# Side-chain changes in a minibinder against RpiR

A tyrosine projects from a helix near the beginning of the target, offering both a ring to pack against and a hydroxyl for hydrogen bonding. The target is the rpiR-type helix-turn-helix domain of the Escherichia coli transcriptional regulator RpiR, and its partner is a 78-residue minibinder. Every structure here is modelled, and every verdict on binding is a prediction drawn from the modelled interface, not a measurement.

Target sequence: IGLAPYLRMKQEGMTENESRIVEWLLKPGNLSCAPAIKDVAEALAVSEAMIVKVSKLLGFSGFRNLRSALEDYFSQS

Starting design: DDDDEDDPAGLINLIRNFGAFLIKEAEAQVSPGSRRRVRRAVRRATRLVVHEIKTKGLTEAQAFRRLLNLVRAIVAAQ

Modelled complex:
């Protein structure tokens, strides 16, 4: 039971490129190595707009909110 | 549009969706005879977290953590 299984369930309705972004975000350590949305965009070779779009598809108001939830989740595991 | 500043409606919908997902996971981890009790308890926990969002202004991280911990406790008590 956790946030990661929920986000993986949400991937089932996404395109392959959108799903790739979610998988990257769920890999522990990736976010800690990418302090800003620009760094995430560069690591994934996608636009910042695409990262915001995926965050909203997952139900978050934006990427900052998604990042905060994931960092909290990973800090507790 | 001044409702869009820290508008909790999006977070409330997110938490309700997360709660519905957690019902399914919780029911899978308990006996068939406990499933209705667990479903009711998880619905109550979801409503509590929604109430806390409205009254305390929880962030997404706080709301997810709060609901997850409540559901884990509900399942553990079965």
């Amino acid at each position: 039971i956790g946030l990661a299984p929920y986000l993986r369930m949400k991937q089932e309705g996404m395109t392959e490129n959108e799903s790739r972004i979610v998988e990257w975000l769920l890999k522990p350590g990736n976010l800690s190595c990418a302090p800003a949305i620009k760094d995430v965009a560069e690591a994934l070779a996608v636009s910042e707009a695409m990262i915001v779009k995926v965050s909203k598809l997952l139900g978050f108001s934006g990427f900052r909110n998604l990042r905060s939830a994931l960092e909290d989740y990973f800090s507790q595991s | 549009d001044d409702d869009d500043e820290d508008d909790p409606a999006g977070l409330i919908n997110l938490i309700r969706n997360f709660g519905a997902f957690l019902i399914k996971e919780a029911e899978a981890q308990v006996s068939p005879g406990s499933r209705r009790r667990v479903r009711r308890a998880v619905r109550r926990a979801t409503r509590l977290v929604v109430h806390e969002i409205k009254t305390k202004g929880l962030t997404e991280a706080q709301a997810f953590r709060r609901l997850l911990n409540l559901v884990r406790a509900i399942v553990a008590a079965q």

The binder's first helix lays Leu14, Phe18 and Phe21 around that tyrosine, target Tyr6. From its third helix, Phe64 meets target Leu3 and Phe60, while Leu68 covers target Ile1, Gly2 and Tyr73. Each candidate is made from, and compared with, the incumbent, meaning the best design so far.

Candidate 1. With glutamine in place of Phe18, the binder is predicted to bind worse. The phenylalanine ring rests against target Gly2, Leu3 and Tyr6, and a flexible, polar amide is probably a poor substitute on so nonpolar a patch. The mutant cannot be placed reliably, so its contacts are unknown. The starting design remains the incumbent.

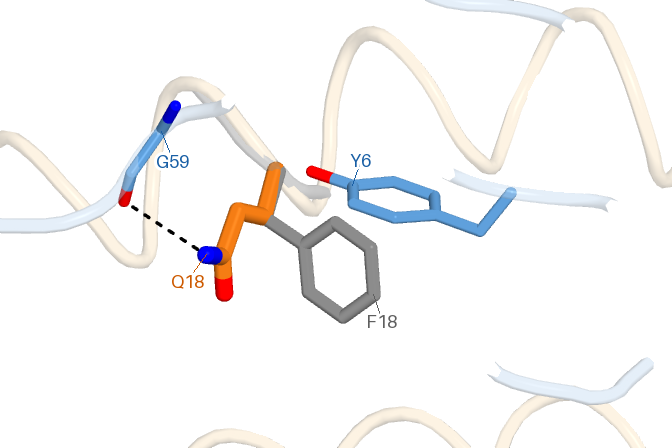
Glutamine (orange) in place of binder Phe18 (gray), with target Tyr6 and Gly59 in blue and the old binder laid onto the new pose. The close-ups each come from a single predicted structure, whose polar contacts are dashed; the text counts only contacts that most of the models share.

Candidate 2. Alanine goes in place of Gly10, leucine in place of Phe18 and histidine in place of Phe21, and predicted affinity falls. In the incumbent, Gly10 only grazes target Gly59, but both rings touch target Tyr6, and Phe21 also reaches target Pro5 and Met9. Reduced hydrophobic cover is a plausible cause, although the new pose is uncertain and no mutation can be blamed alone. All three are dropped.

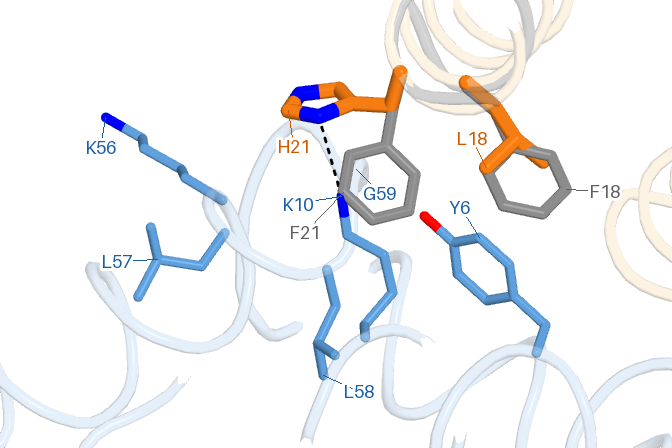
Histidine in place of Phe21 and leucine in place of Phe18, with the old binder overlaid on the new pose near target Tyr6, Lys10 and Gly59.

Candidate 3. Asparagine in place of Asp2 and glutamate in place of Asn17 together improve predicted binding. Binder position 2 has no lasting contact before or after. Asn17 merely brushes target Tyr6, whereas the longer, negatively charged glutamate hydrogen-bonds to it and forms a salt bridge with target Lys10. That makes Glu17 the likelier contributor, though it is not tested alone. Both mutations are carried forward.

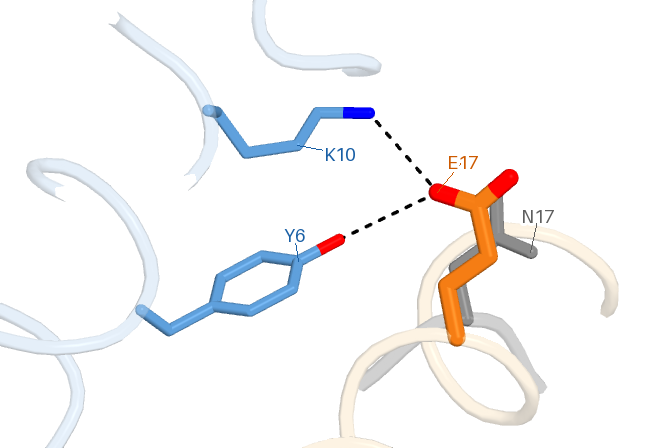
Glutamate in place of Asn17, beside target Tyr6 and Lys10.

Candidate 4. Valine in place of Gly10 has a positive predicted effect. Light contact with target Gly59 now extends to target Phe60 and Ser61. Elsewhere, binder Phe64 picks up target Ala69, and binder Glu60 loses its hydrogen bond to target Ser61. A branched side chain may add a little nonpolar contact or steady this binder loop. Val10 joins the incumbent.

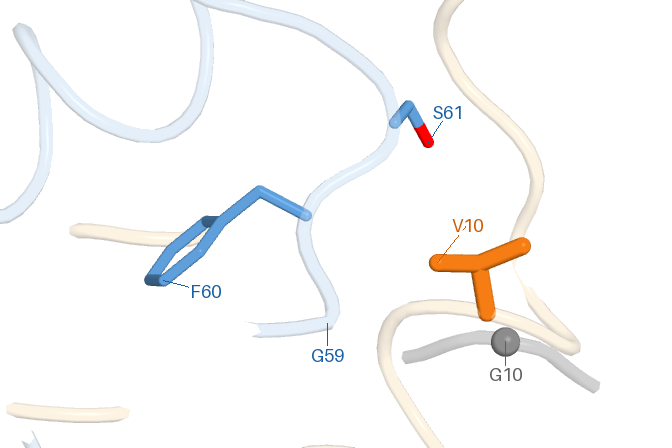
Valine in place of Gly10, with target Gly59, Phe60 and Ser61.

Candidate 5. This candidate has asparagine in place of Asp1, leucine in place of Phe18 and alanine in place of Glu60, and is predicted to bind worse. Leu18 keeps target Tyr6 but no longer reaches Gly2 or Leu3. Binder Ala60 still touches target Phe60 but gives up the packing and hydrogen bond with target Asn65. New hydrogen bonds from binder Asn1 and Asp4 to target Arg64 apparently fail to compensate, and the incumbent stays.

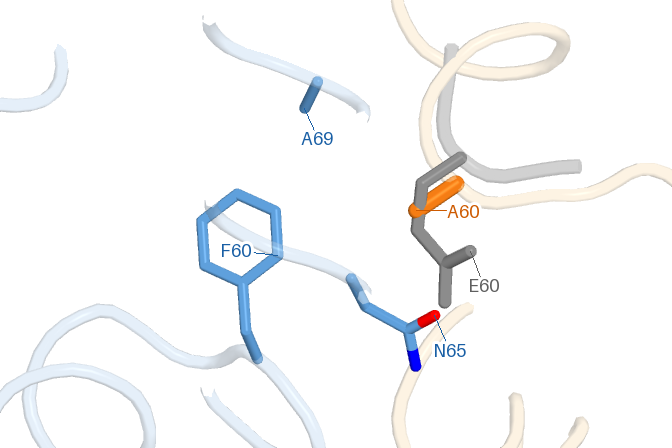
Alanine in place of binder Glu60, with target Phe60, Asn65 and Ala69.

Candidate 6. With leucine in place of Phe21 and aspartate in place of Ala61, predicted affinity falls sharply. No dependable pose emerges, so any explanation rests on the old contacts. Leucine removes a ring from target Pro5, Tyr6 and Met9, while aspartate puts a negative charge where alanine touches target Asp72. Lost packing, repulsion or both could be responsible, and neither mutation is kept.

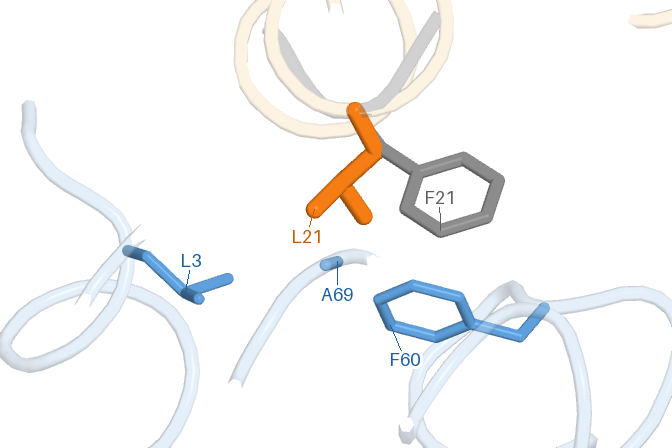
Leucine in place of Phe21, with target Leu3, Phe60 and Ala69 and the old binder superimposed on the new pose.

Candidate 7. Asparagine in place of Asp1, on its own, leaves predicted binding essentially unchanged. Neither residue holds a steady contact. Binder Glu5 gains a salt bridge with target Arg64, while binder Gln29 and Arg65 lose touch with target Ile1 and Gln76, respectively. These shifts may offset one another or simply matter little. The incumbent is retained.

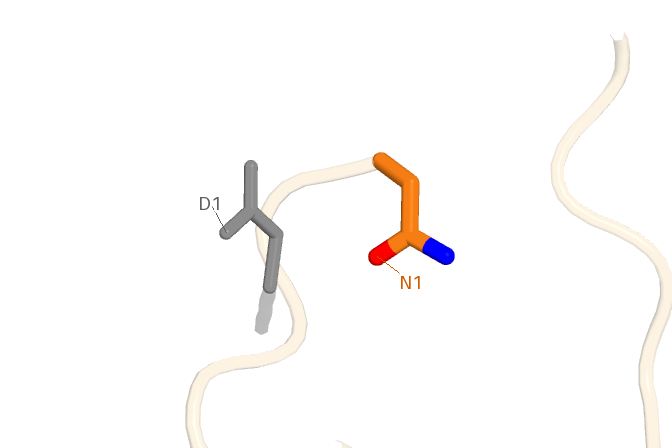
Asparagine in place of Asp1, with the old binder laid onto the new pose and no target residue near enough to draw.

Candidate 8. Combining asparagine in place of Asp1, leucine in place of Phe18 and valine in place of Phe64 greatly reduces predicted binding. Both phenylalanines touch target Leu3 in the incumbent, and Phe64 also meets target Phe60 and Ala69. Shrinking both at once may leave this hydrophobic patch underfilled, but the model gives no trustworthy pose to confirm it. The candidate is set aside.

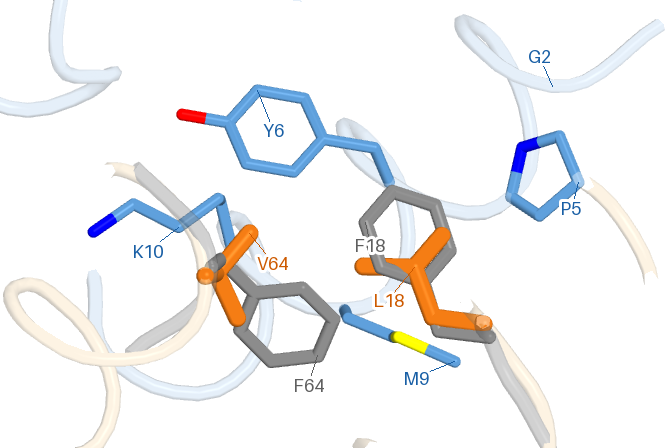
Leucine in place of Phe18 and valine in place of Phe64, with the old binder overlaid on the new pose and target Pro5, Tyr6 and Met9 among the residues shown.

Candidate 9. For tyrosine in place of Ala61, the predicted effect is strongly negative. Alanine's methyl group sits against target Asp72, and there may be no room for a large ring. Crowding remains an inference, because the mutant's placement is uncertain. Ala61 stays.

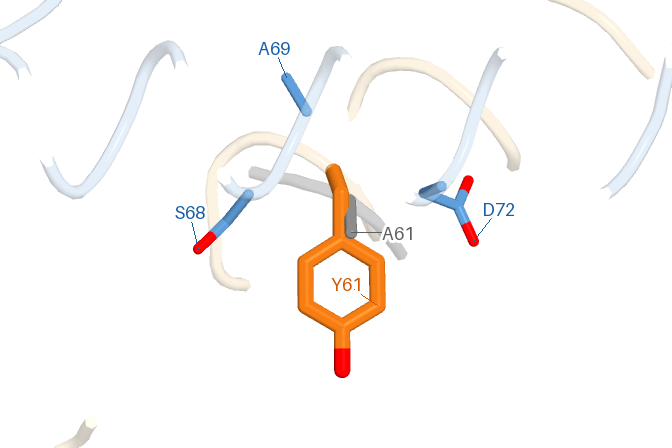
Tyrosine in place of Ala61, with target Ser68, Ala69 and Asp72.

Candidate 10. When asparagine stands in place of Val10, predicted affinity falls. Valine's light contacts with target Gly59, Phe60 and Ser61 give way to a hydrogen bond with the Gly59 backbone. Binder Glu60 also regains its bond to target Ser61, while binder Phe64 loses target Ala69. Polar groups must shed water to pair up, which may be why the added bonds do not pay here. The incumbent keeps Val10.

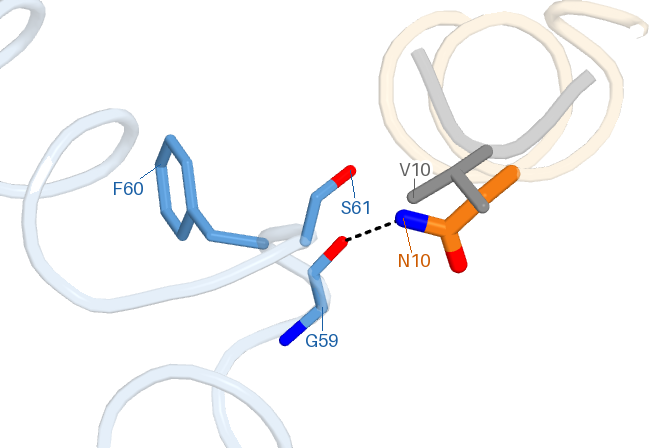
Asparagine in place of Val10, next to target Gly59, Phe60 and Ser61.

Candidate 11. With asparagine in place of Asp1, asparagine in place of Leu11 and valine in place of Phe64, the design is predicted to bind far better. Leu11 has no stable contact, but Asn11 hydrogen-bonds to the backbone of target Gly59. Val64 retains target Leu3 and Phe60 while releasing Ala69, and Asn1 only skims target Arg64. Binder Glu60 trades its hydrogen bond with target Asn65 for bonds to the backbone and side chain of target Ser61. Asn1 alone is neutral in candidate 7, so better anchoring to the target loop, a better fit at position 64, or both may explain the gain. All three mutations enter the incumbent.

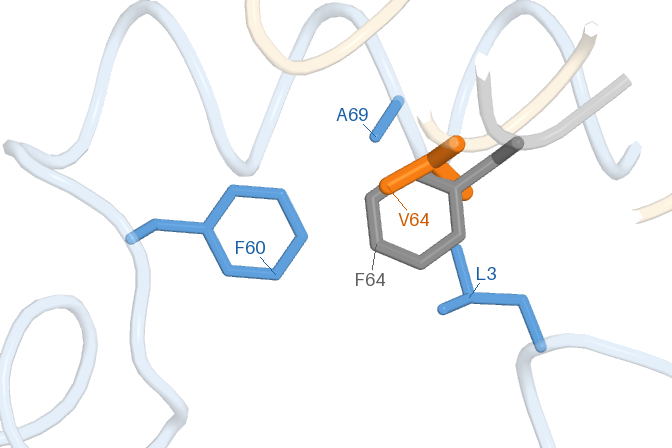
Valine in place of Phe64, with target Leu3, Phe60 and Ala69.

Candidate 12. Aspartate in place of Glu5, phenylalanine in place of Leu68 and leucine in place of Val75 leave predicted affinity about level. Phe68 meets the same target residues as leucine: Ile1, Gly2 and Tyr73. Asp5 forms a salt bridge with target Lys56 where Glu5 has no steady partner, but binder positions 29, 71 and 75 loosen or lose their hold on target Ile1. Gains and losses may cancel, and the mutations are not adopted.

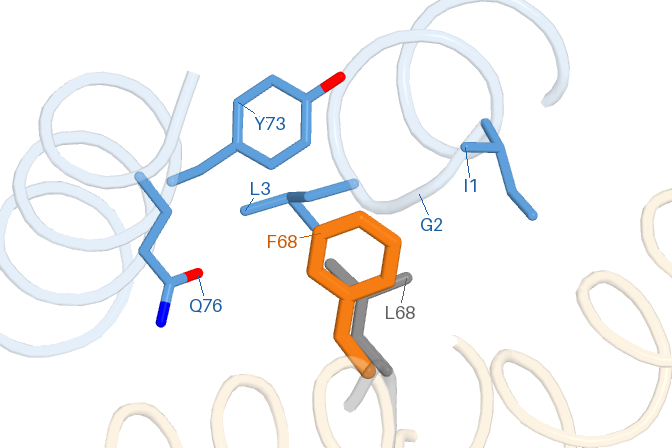
Phenylalanine in place of Leu68, with target Ile1, Gly2, Leu3, Tyr73 and Gln76.

Candidate 13. Threonine in place of Asp6, isoleucine in place of Ala9 and isoleucine in place of Leu14 have a negative predicted effect. Asp6 hydrogen-bonds to the backbone of target Phe63 and Arg64, whereas threonine makes no lasting contact. Binder position 9 still grazes target Ser61, and position 14 still lies against target Gly59 and Phe60. The lost backbone bonds are the most visible suspect, though the isoleucines may contribute. The incumbent stands.

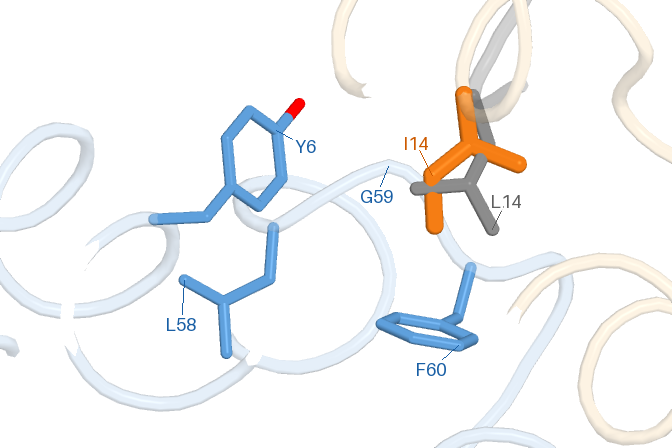
Isoleucine in place of Leu14, with target Tyr6, Leu58, Gly59 and Phe60.

Candidate 14. With glutamate in place of Asp6 and leucine in place of Phe18, predicted binding is slightly reduced. Glutamate keeps the charge but loses the bonds to the target backbone, suggesting that side-chain length matters. Leu18 again holds target Tyr6 without reaching Gly2 or Leu3. New contacts from binder Leu14 to target Tyr6, and from binder Leu68 to target Leu3, may soften the loss. Neither mutation is carried forward.

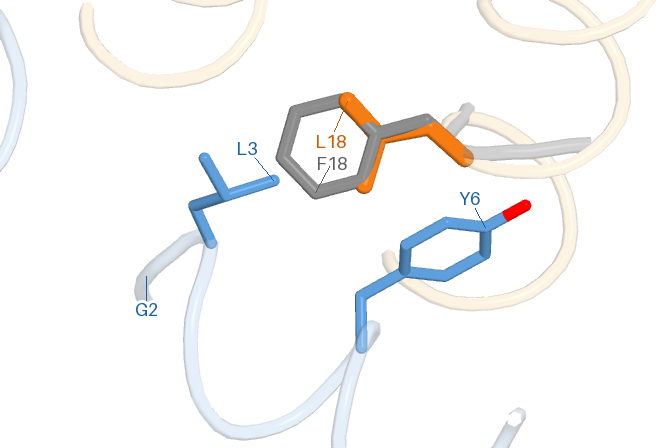
Leucine in place of Phe18, with target Gly2, Leu3 and Tyr6.

The best design overall is candidate 11, which is predicted to bind far better than the start. It differs from the starting design by Asn1, Asn2, Val10, Asn11, Glu17 and Val64.

Final design: NNDDEDDPAVNINLIREFGAFLIKEAEAQVSPGSRRRVRRAVRRATRLVVHEIKTKGLTEAQAVRRLLNLVRAIVAAQ

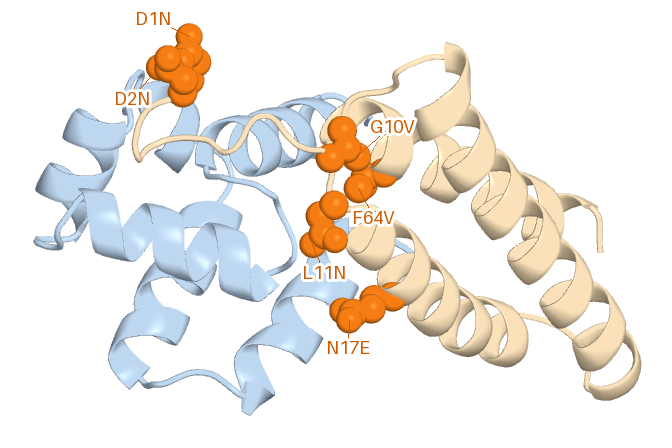
The final complex, with the target pale blue, the binder pale orange and the side chains that differ from the start as orange spheres.

For this target, the predictions favor a hydrophobic core with well-placed polar groups around it. On the binder's first helix, Phe18 and Phe21 flank target Tyr6, and Leu14 covers target Gly59 and Phe60. On the third helix, nonpolar residues at positions 64 and 68 cover target Leu3, Phe60, Ile1 and Tyr73. Valine suffices at 64 in the company of Phe18 and Asn11, and a ring at 68 shows no evident advantage.

Around that core, the favored design pairs Glu17 with target Tyr6 and Lys10. It holds the target stretch from Gly59 to Arg64 through hydrogen bonds from binder Asp6, Asn11 and Glu60, although these positions are only varied alongside others. At binder position 10, valine is preferred to glycine or asparagine. The predictions argue against a polar residue at 18 or a bulky one at 61 and, less directly, against shrinking Phe18 or Phe21 or placing an acid beside target Asp72.